Nanobody variants against a DUF4249 family protein from Bacteroidota

Target sequence: MKHYLIIFLSCFFISCDPEENDLGPNFIDPNPNDVEIRIKNKTSYLLDSVYINTSGGESLYGNLSLFERSSYSSFRFAYPIFNIKFKVAEKKFSYTPASYDGEEKIANGKYTLEISEIDTSAISFSYFLNED

Starting nanobody, numbered sequentially along the chain: QVQLVESGGSLVQPGGSLRLSCAASGRTFLLAAMGWFRQAPGKEREFVAAIRVSGGTINYADSAKGRFTLSRDNTKNTVYLQMNSLKPDDTAVYYCAATRRHGPNLRESTFDYWGQGTQVTVSS

A model of the two together, with the target as the first chain:
């Protein structure tokens, strides 16, 4: 359970207290972390400070060398699109969905997010999410 | 695995209208974009229009602007190409295409899934 997600939930939530991480002896988390995502750098660039936010969680993957594949991170859920950020030689790259309206959550399971086709002049990149 | 099935190709007179449909099936939840290409006899296949799943942005080729309208149904598994004011130069096999790749450019090489094509003929 990610610390920063819980702290800002404060209290359930329109109405409840954030102080405790103690969910009680019979509490069952209704949204377990069942979506696992790893990053594959399919480019010859060093990717710095790689980060994603799936709406179901967020993760820092750190730096990815040329053609490197990260370990998996876990998320409560994800949509087929999500927030992606990284840097190449101090230039910032990002994709931020305008909204999730009409999108459905992807199935639980393991995925590889492949980053490719970086253009440092246009500050653009391509990606796709591959089901493992 | 995504399969694409086009329908709606026909013979029409110049100035007429036609609506093409493309239904996607299979593991469609990871699609990033769907659209249409066309190939006239003796020519290379060319881009017509595409819609991005995220944000619903639609791009048209210059030859289609103002005459063709691309739309997507509420389930986001079917796209339609409404073609108005058809000209003989619009005669071609129209192909539905789809990709899972998100990116700034949607070139023919970006698209991994293709339908079998539907013939549109515009002649008197």
């Amino acid at each position: 359970m990610k610390h920063y997600l819980i702290i800002f939930l404060s209290c359930f939530f329109i109405s409840c207290d954030p102080e405790e991480n103690d969910l009680g002896p019979n509490f069952i988390d209704p949204n377990p972390n069942d979506v696992e995502i790893r990053i594959k750098n399919k480019t010859s660039y060093l990717l710095d400070s790689v980060y994603i936010n799936t709406s179901g969680g967020e993760s820092l993957y750190g730096n990815l060398s040329l053609f490197e594949r990260s370990s998996y991170s876990s998320f409560r859920f994800a949509y087929p699109i999500f927030n992606i950020k990284f840097k190449v030689a101090e230039k910032k790259f990002s994709y931020t969905p305008a909204s999730y309206d009409g999108e459905e959550k992807i199935a639980n399971g393991k995925y590889t997010l492949e980053i490719s086709e970086i253009d440092t002049s246009a500050i653009s990149f391509s990606y796709f999410l591959n089901e493992d | 695995q995504v399969q694409l099935v086009e329908s709606g190709g026909s013979l029409v007179q110049p100035g007429g209208s036609l609506r093409l449909s493309c239904a996607a099936s299979g593991r469609t939840f990871l699609l990033a974009a769907m659209g249409w290409f066309r190939q006239a006899p003796g020519k290379e296949r060319e881009f017509v229009a595409a819609i991005r799943v995220s944000g619903g942005t639609i791009n048209y080729a210059d030859s289609a602007k103002g005459r063709f309208t691309l739309s997507r149904d509420n389930t986001k598994n079917t796209v339609y190409l409404q073609m108005n004011s058809l000209k003989p130069d619009d005669t071609a096999v129209y192909y539905c295409a789809a990709t899972r790749r998100h990116g700034p450019n949607l070139r023919e090489s970006t698209f991994d899934y293709w339908g079998q094509g539907t013939q549109v003929t515009v002649s008197s």

All structures and binding effects here are inferred by computation rather than observed in experiments.

Variant 1. Arg101→Trp and His102→Ile alter CDR3 of the starting nanobody, which serves as the reference until a variant outranks it. Arg101 forms a salt bridge with target Glu117 and rests against Ser126, while His102 lies along target Tyr127, their backbones hydrogen-bonded. Swapping in the pair is predicted to leave a much weaker binder. The complex cannot be modelled reliably, so the new contacts are unknown. Losing polar side chains beside this target strand may be responsible.

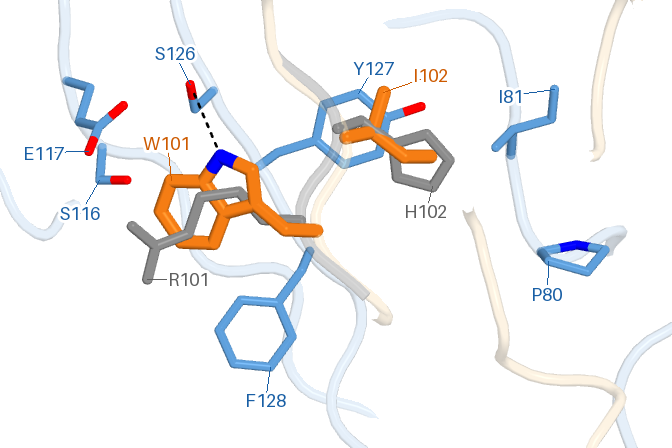
Arg101→Trp and His102→Ile, with old side chains in gray, new ones in orange, and target residues including Glu117, Ser126 and Tyr127 in blue. Dashes in these pictures mark polar contacts in a single prediction; the description keeps to bonds found in a majority of the models.

Variant 2. Phe29→Ala shortens a CDR1 side chain that leans on target Ile106, and Gly103→Thr adds one where CDR3 only grazes target Phe125 and Ser126. What the pair does is boost predicted binding, and this variant becomes the reference. Ala29 just brushes target Pro80, while Thr103 hydrogen-bonds to target Ser126. Binder His102 adds a hydrogen bond to target Tyr127, and binder Arg100 trades its bond to target Asn130 for the Leu129 backbone. A closer polar fit along the strand could explain the gain, though neither mutation is tested alone.

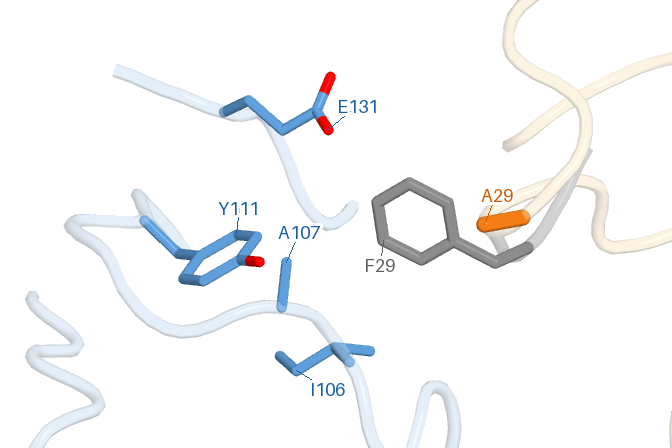
Phe29→Ala with target Ile106, Ala107, Tyr111 and Glu131.

Variant 3. Leu30→Phe enlarges the CDR1 residue touching target Leu129 and Glu131, and Thr103→Arg replaces the hydrogen-bond partner of target Ser126. With both included, the binder is expected to fall far short of the reference. Phe30 reaches target Ile106, Tyr111 and Glu131, and Arg103 forms a salt bridge with target Glu117, but binder Ser54 loses a hydrogen bond to target Glu103. The new contacts look favorable and do not explain the drop.

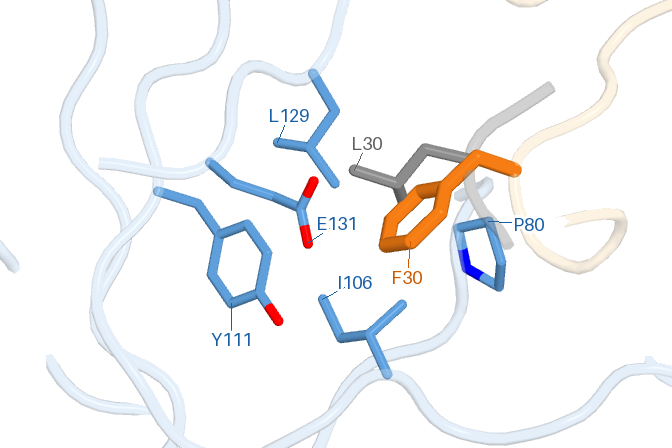
Leu30→Phe with target Ile106, Tyr111, Leu129 and Glu131.

Variant 4. Arg100→Ile and Pro104→Glu both lie in CDR3. Arg100 rests on target Phe128 and hydrogen-bonds to the Leu129 backbone, and Pro104 sits against target Ser124. Relative to the reference, these mutations make a poorer predicted binder. Ile100 keeps the Phe128 contact, but its side chain cannot hydrogen-bond, and Glu104 hardly reaches Ser124. Binder His102 also loses a hydrogen bond to target Tyr127, suggesting a looser loop.

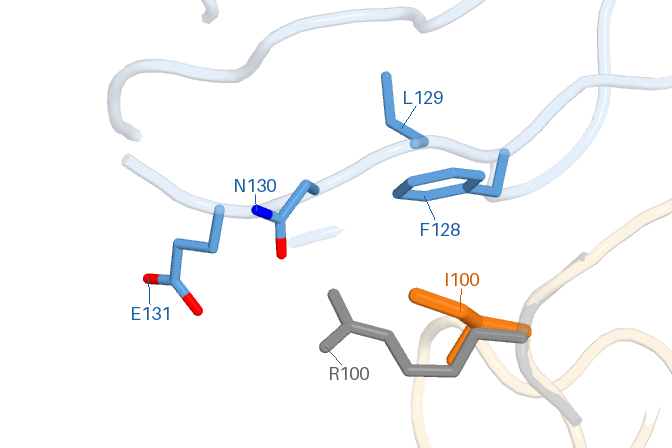
Arg100→Ile with target Phe128, Leu129, Asn130 and Glu131.

Variant 5. Leu30→Lys puts a charge at the CDR1 position touching target Leu129 and Glu131. Ser54→Thr adds a methyl group to a CDR2 residue that contacts target Ile81 and hydrogen-bonds to Glu103. Swapping these in is predicted to weaken binding greatly. No dependable binding arrangement emerges. Lysine may be poorly suited to lying against the nonpolar Leu129, although the threonine could also contribute.

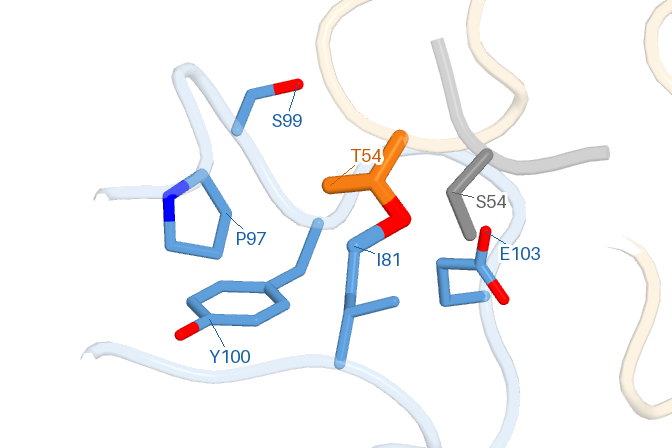
Ser54→Thr with target Ile81, Tyr100 and Glu103.

Variant 6. Ser54→His, on its own, changes the CDR2 residue that touches target Ile81 and hydrogen-bonds to Glu103. Its effect is to strengthen predicted binding, so it is carried into the new reference. His54 keeps the hydrogen bond and lays its ring against target Pro80, Ile81 and Glu103. Combining a polar group with a broader surface probably suits this mixed patch, even though binder Arg100 loses its contacts with target Phe128 and the Leu129 backbone.

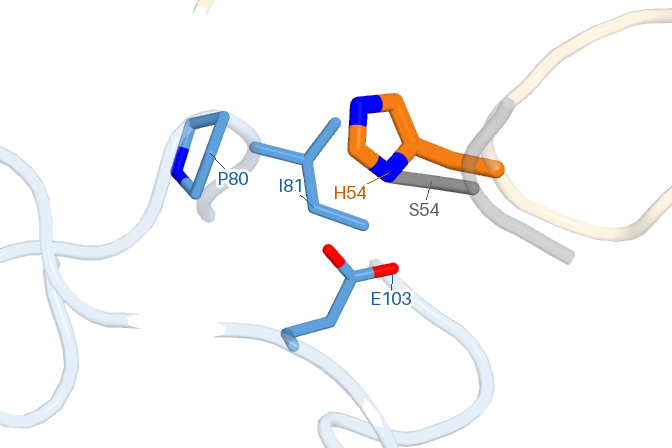
Ser54→His with target Pro80, Ile81 and Glu103.

Variant 7. Leu30→Gly removes a side chain that now touches target Pro80, Leu129 and Glu131, and Arg101→His changes the residue resting on target Ser126. As long as both are included, the binder is expected to trail the reference badly. Gly30 has no consistent contact, while His101 settles against target Phe128. Emptying the nonpolar site at position 30 is a likely cost, though His101 may share the blame.

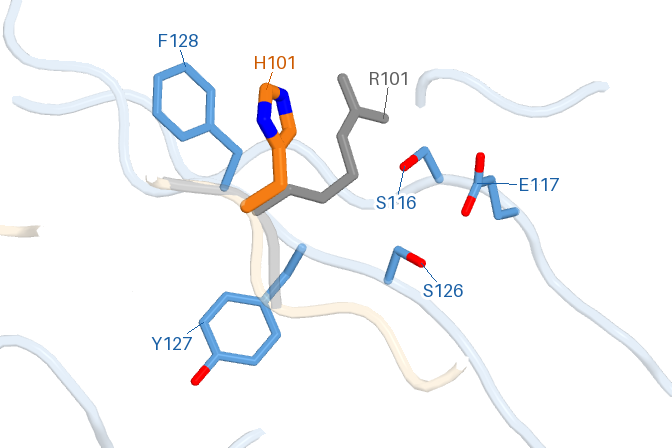
Arg101→His with target Glu117, Ser126, Tyr127 and Phe128.

Variant 8. Leu30→Gly is now paired with Arg100→His. Leu30 contacts target Pro80, Leu129 and Glu131, and Arg100 forms a salt bridge with that same glutamate. Relative to the reference, the result is a far poorer predicted binder. Its placement on the target is too uncertain to assign contacts. Glycine offers no side chain, and histidine is shorter than arginine and mostly neutral, so the hold around Glu131 plausibly weakens from both loops.

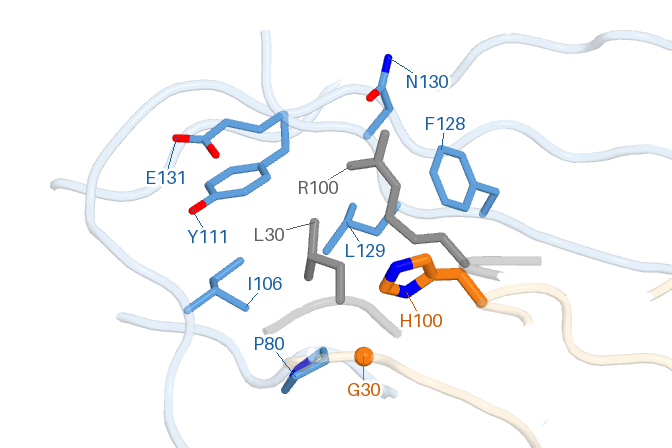
Leu30→Gly and Arg100→His with target Pro80, Phe128, Leu129 and Glu131.

Variant 9. Arg100→Trp replaces the salt-bridge partner of target Glu131, and Pro104→Arg replaces a residue that skims target Ser124, Phe125 and Ser126. Swapping in both leaves a much weaker binder in the model. Trp100 lies against target Phe128, and Arg104 touches target Ser124 and hydrogen-bonds to the Ala122 backbone. These additions apparently cannot make up for losing the charge pair, the proline, or both.

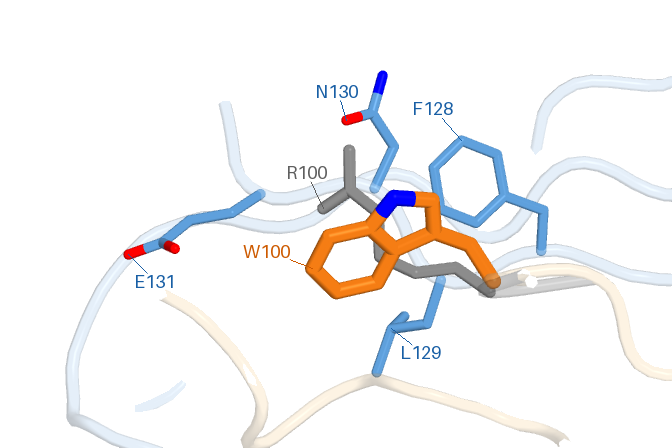
Arg100→Trp with target Phe128, Leu129, Asn130 and Glu131.

Variant 10. Pro104→Leu alone changes the CDR3 residue in light contact with target Ser124, Phe125 and Ser126. What this does is reduce predicted binding. Leu104 only grazes Ser124. So small a change in contacts explains little; proline's ring restricts the backbone, and it may matter mainly for shaping the loop.

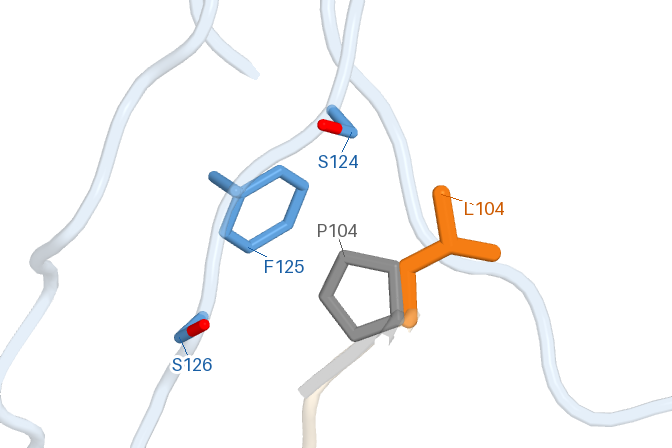
Pro104→Leu with target Ser124, Phe125 and Ser126.

Variant 11. Ala29→Leu and Leu30→Phe enlarge adjacent CDR1 residues. Ala29 scarcely meets target Pro80, while Leu30 touches target Pro80, Leu129 and Glu131. With both included, the binder is expected to outbind the reference, and it takes over that role. Leu29 fits against target Pro80, Glu104 and Ile106, and Phe30 spans target Ile106, Tyr111, Leu129 and Glu131. Binder Arg100 regains target Phe128 and the Leu129 backbone, and binder Arg107 forms a salt bridge with target Glu117. Fuller coverage of the nonpolar patch probably helps. Phe30 also appears in variant 3, so the loss there may reflect Arg103 or the different residues at 29 and 54.

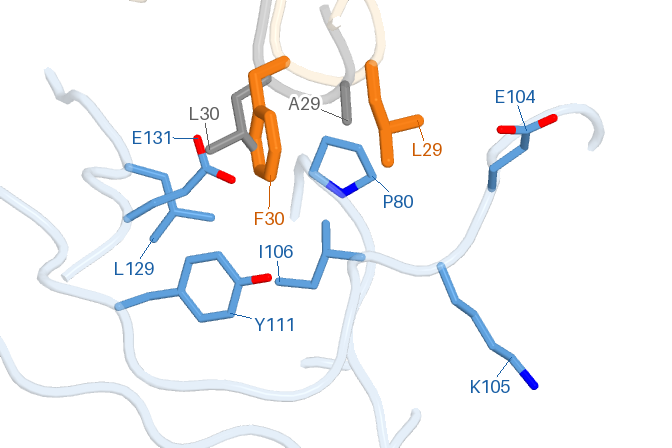
Ala29→Leu and Leu30→Phe with target Pro80, Glu104, Ile106, Tyr111, Leu129 and Glu131.

Variant 12. Phe30→Val alone shrinks the side chain spanning target Ile106, Tyr111, Leu129 and Glu131. Relative to the reference, it makes a far poorer predicted binder. Val30 keeps only a faint contact with Leu129. The salt bridges from binder Arg100 to target Glu131 and binder Arg107 to target Glu117 also disappear. Nonpolar character alone seems insufficient: position 30 apparently needs enough reach to fill the patch, which may also steady CDR3.

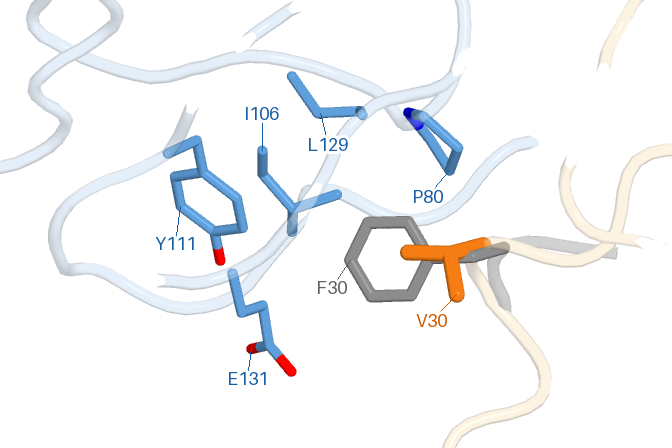
Phe30→Val with target Ile106, Tyr111, Leu129 and Glu131.

Variant 13. Phe30→His puts a polar ring where phenylalanine meets target Ile106, Tyr111, Leu129 and Glu131. Arg100→Asp reverses the charge of the residue that engages target Phe128, the Leu129 backbone and Glu131. Swapping in the pair is predicted to leave a much weaker binder. The nanobody shifts, both new residues lie against Phe128, and binder Arg27 loses its salt bridge with Glu131. Repulsion between Asp100 and Glu131 and poorer nonpolar packing could both contribute.

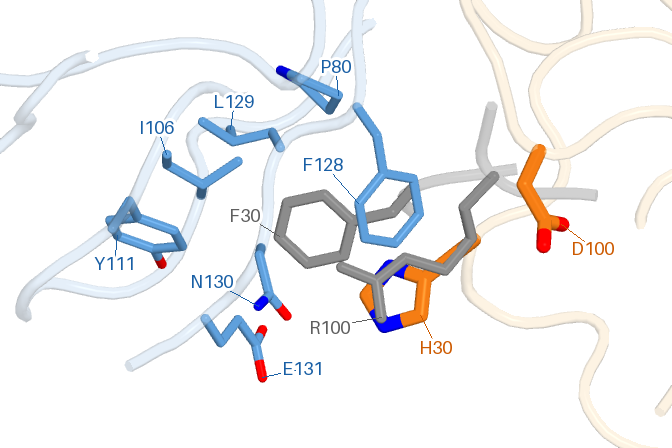
Phe30→His and Arg100→Asp with target Ile106, Tyr111, Phe128, Leu129 and Glu131.

Variant 14. Leu29→Ile moves the branch point of the side chain touching target Pro80, Glu104 and Ile106. Arg100→Thr shortens the one reaching target Phe128, the Leu129 backbone and Glu131. Together, they reduce predicted binding. Ile29 keeps the same partners, whereas Thr100 only brushes target Tyr127 and Phe128. The lost salt bridge and hydrogen bond make position 100 the likelier cause.

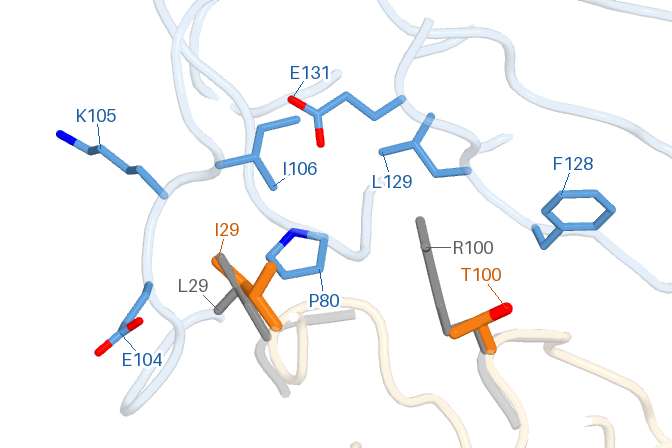
Leu29→Ile and Arg100→Thr with target Pro80, Glu104, Ile106, Phe128, Leu129 and Glu131.

Variant 15. Phe30→Tyr adds a hydroxyl to the ring lying against target Ile106, Tyr111, Leu129 and Glu131. His54→Val replaces the residue that touches target Ile81 and hydrogen-bonds to Glu103. As long as both are present, the binder is expected to underperform the reference by a wide margin. Tyr30 hydrogen-bonds to Glu131 and keeps Ile106 but leaves Tyr111 and Leu129, while Val54 retains only Ile81. Binder Arg100 loses its salt bridge, perhaps because the hydroxyl competes for Glu131. The missing hydrogen bond at position 54 may matter too.

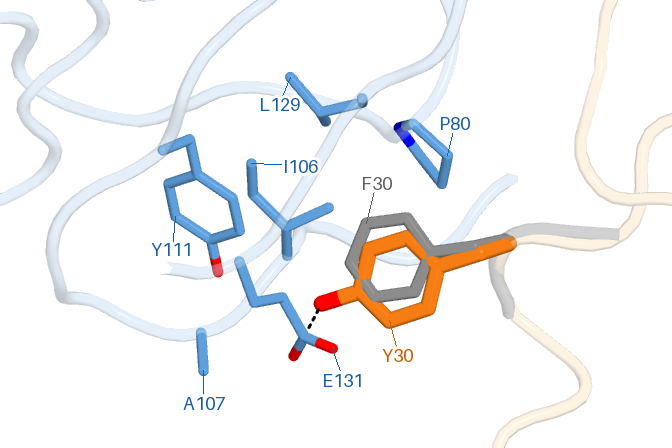
Phe30→Tyr with target Ile106, Tyr111, Leu129 and Glu131.

Variant 16. Phe30→Asn removes the ring from the patch of target Ile106, Tyr111, Leu129 and Glu131. Arg101→Phe introduces one where arginine only lightly contacts target Ser116, Tyr127 and Phe128. Relative to the reference, the pair makes a far poorer predicted binder. Both new residues touch Phe128, and Phe101 also meets target Ser126, but binder Arg100 loses its bonds to target Leu129 and Glu131. As with valine, vacating the patch at position 30 may unsettle CDR3.

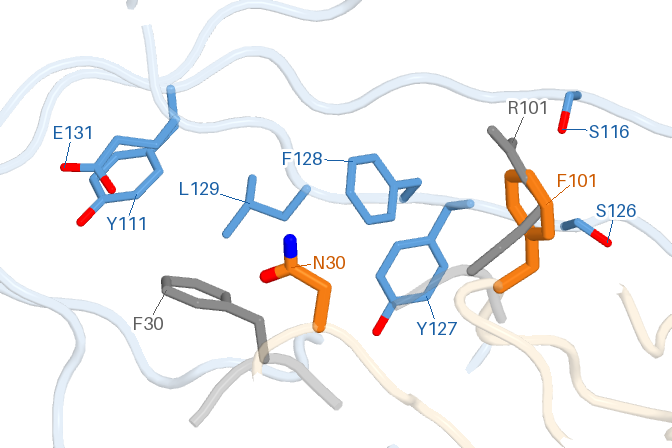
Phe30→Asn and Arg101→Phe with target Tyr111, Ser126, Phe128, Leu129 and Glu131.

Variant 17. Arg27→Tyr replaces the CDR1 residue salt-bridged to target Glu131, and Leu29→Asn changes the one against target Pro80, Glu104 and Ile106. Swapping these in is predicted to leave a weaker binder. Tyr27 finds no stable partner, and Asn29 only skims Pro80. Binder Thr103 and Arg107 also lose their bonds to target Glu117. Either the missing charge or the reduced nonpolar contact could account for the decline.

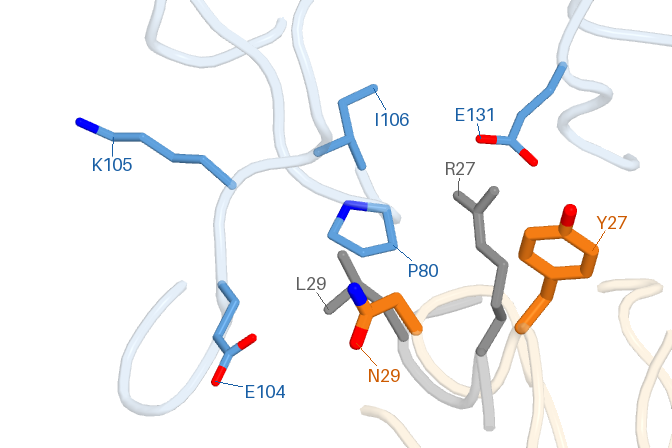
Arg27→Tyr and Leu29→Asn with target Pro80, Glu104, Ile106 and Glu131.

Variant 18. Arg100→Trp, this time alone, replaces the residue that rests on target Phe128, hydrogen-bonds to the Leu129 backbone and pairs with Glu131. What it does is sharply reduce predicted binding. Trp100 keeps only Phe128, while binder Phe30 loses contact with Glu131 and binder Arg107 loses its salt bridge with target Glu117. Arginine seems to fit because its long chain lies against the ring while its charged tip reaches polar partners, a combination tryptophan cannot offer.

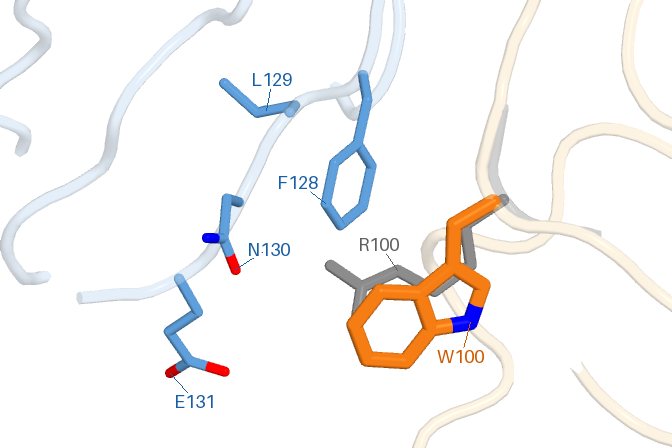
Arg100→Trp with target Phe128, Leu129, Asn130 and Glu131.

The best design overall is variant 11, which differs from the start by Phe29→Leu, Leu30→Phe, Ser54→His and Gly103→Thr. It is predicted to bind far better than the starting nanobody, and its interface is modelled with confidence.

Final sequence: QVQLVESGGSLVQPGGSLRLSCAASGRTLFLAAMGWFRQAPGKEREFVAAIRVHGGTINYADSAKGRFTLSRDNTKNTVYLQMNSLKPDDTAVYYCAATRRHTPNLRESTFDYWGQGTQVTVSS

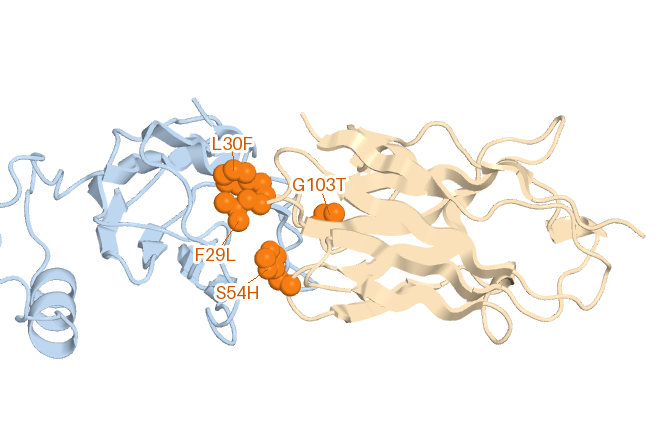
The whole final complex, with the target in pale blue, the binder in pale orange and the side chains that differ from the start as orange spheres.

The predictions favor a binder that covers the target's nonpolar patch with CDR1 and meets the neighboring glutamates with positive or hydrogen-bonding side chains. Binder position 30 favors a large nonpolar residue, with phenylalanine spanning target Ile106, Tyr111, Leu129 and Glu131, supported by Leu29 against target Pro80, Glu104 and Ile106. Position 100 favors arginine, which engages target Phe128, the Leu129 backbone and Glu131; every variant replacing it is predicted to bind less well. Position 54 favors histidine over serine, touching target Ile81 while hydrogen-bonding to Glu103, and position 104 favors keeping proline.

Binder Arg27 also pairs with target Glu131, His102 lies along target Tyr127, Thr103 hydrogen-bonds to target Glu117 and Ser126, and Arg107 pairs with Glu117. These are worth keeping, as is Arg101, though none is tested by a single mutation.

The predictions argue against small or polar residues at binder position 30 and against giving up the positive charge at 100, with the firmest evidence coming from the single mutations Phe30→Val and Arg100→Trp. They also caution against counting on a new salt bridge or hydrogen bond when it comes at the expense of existing contacts.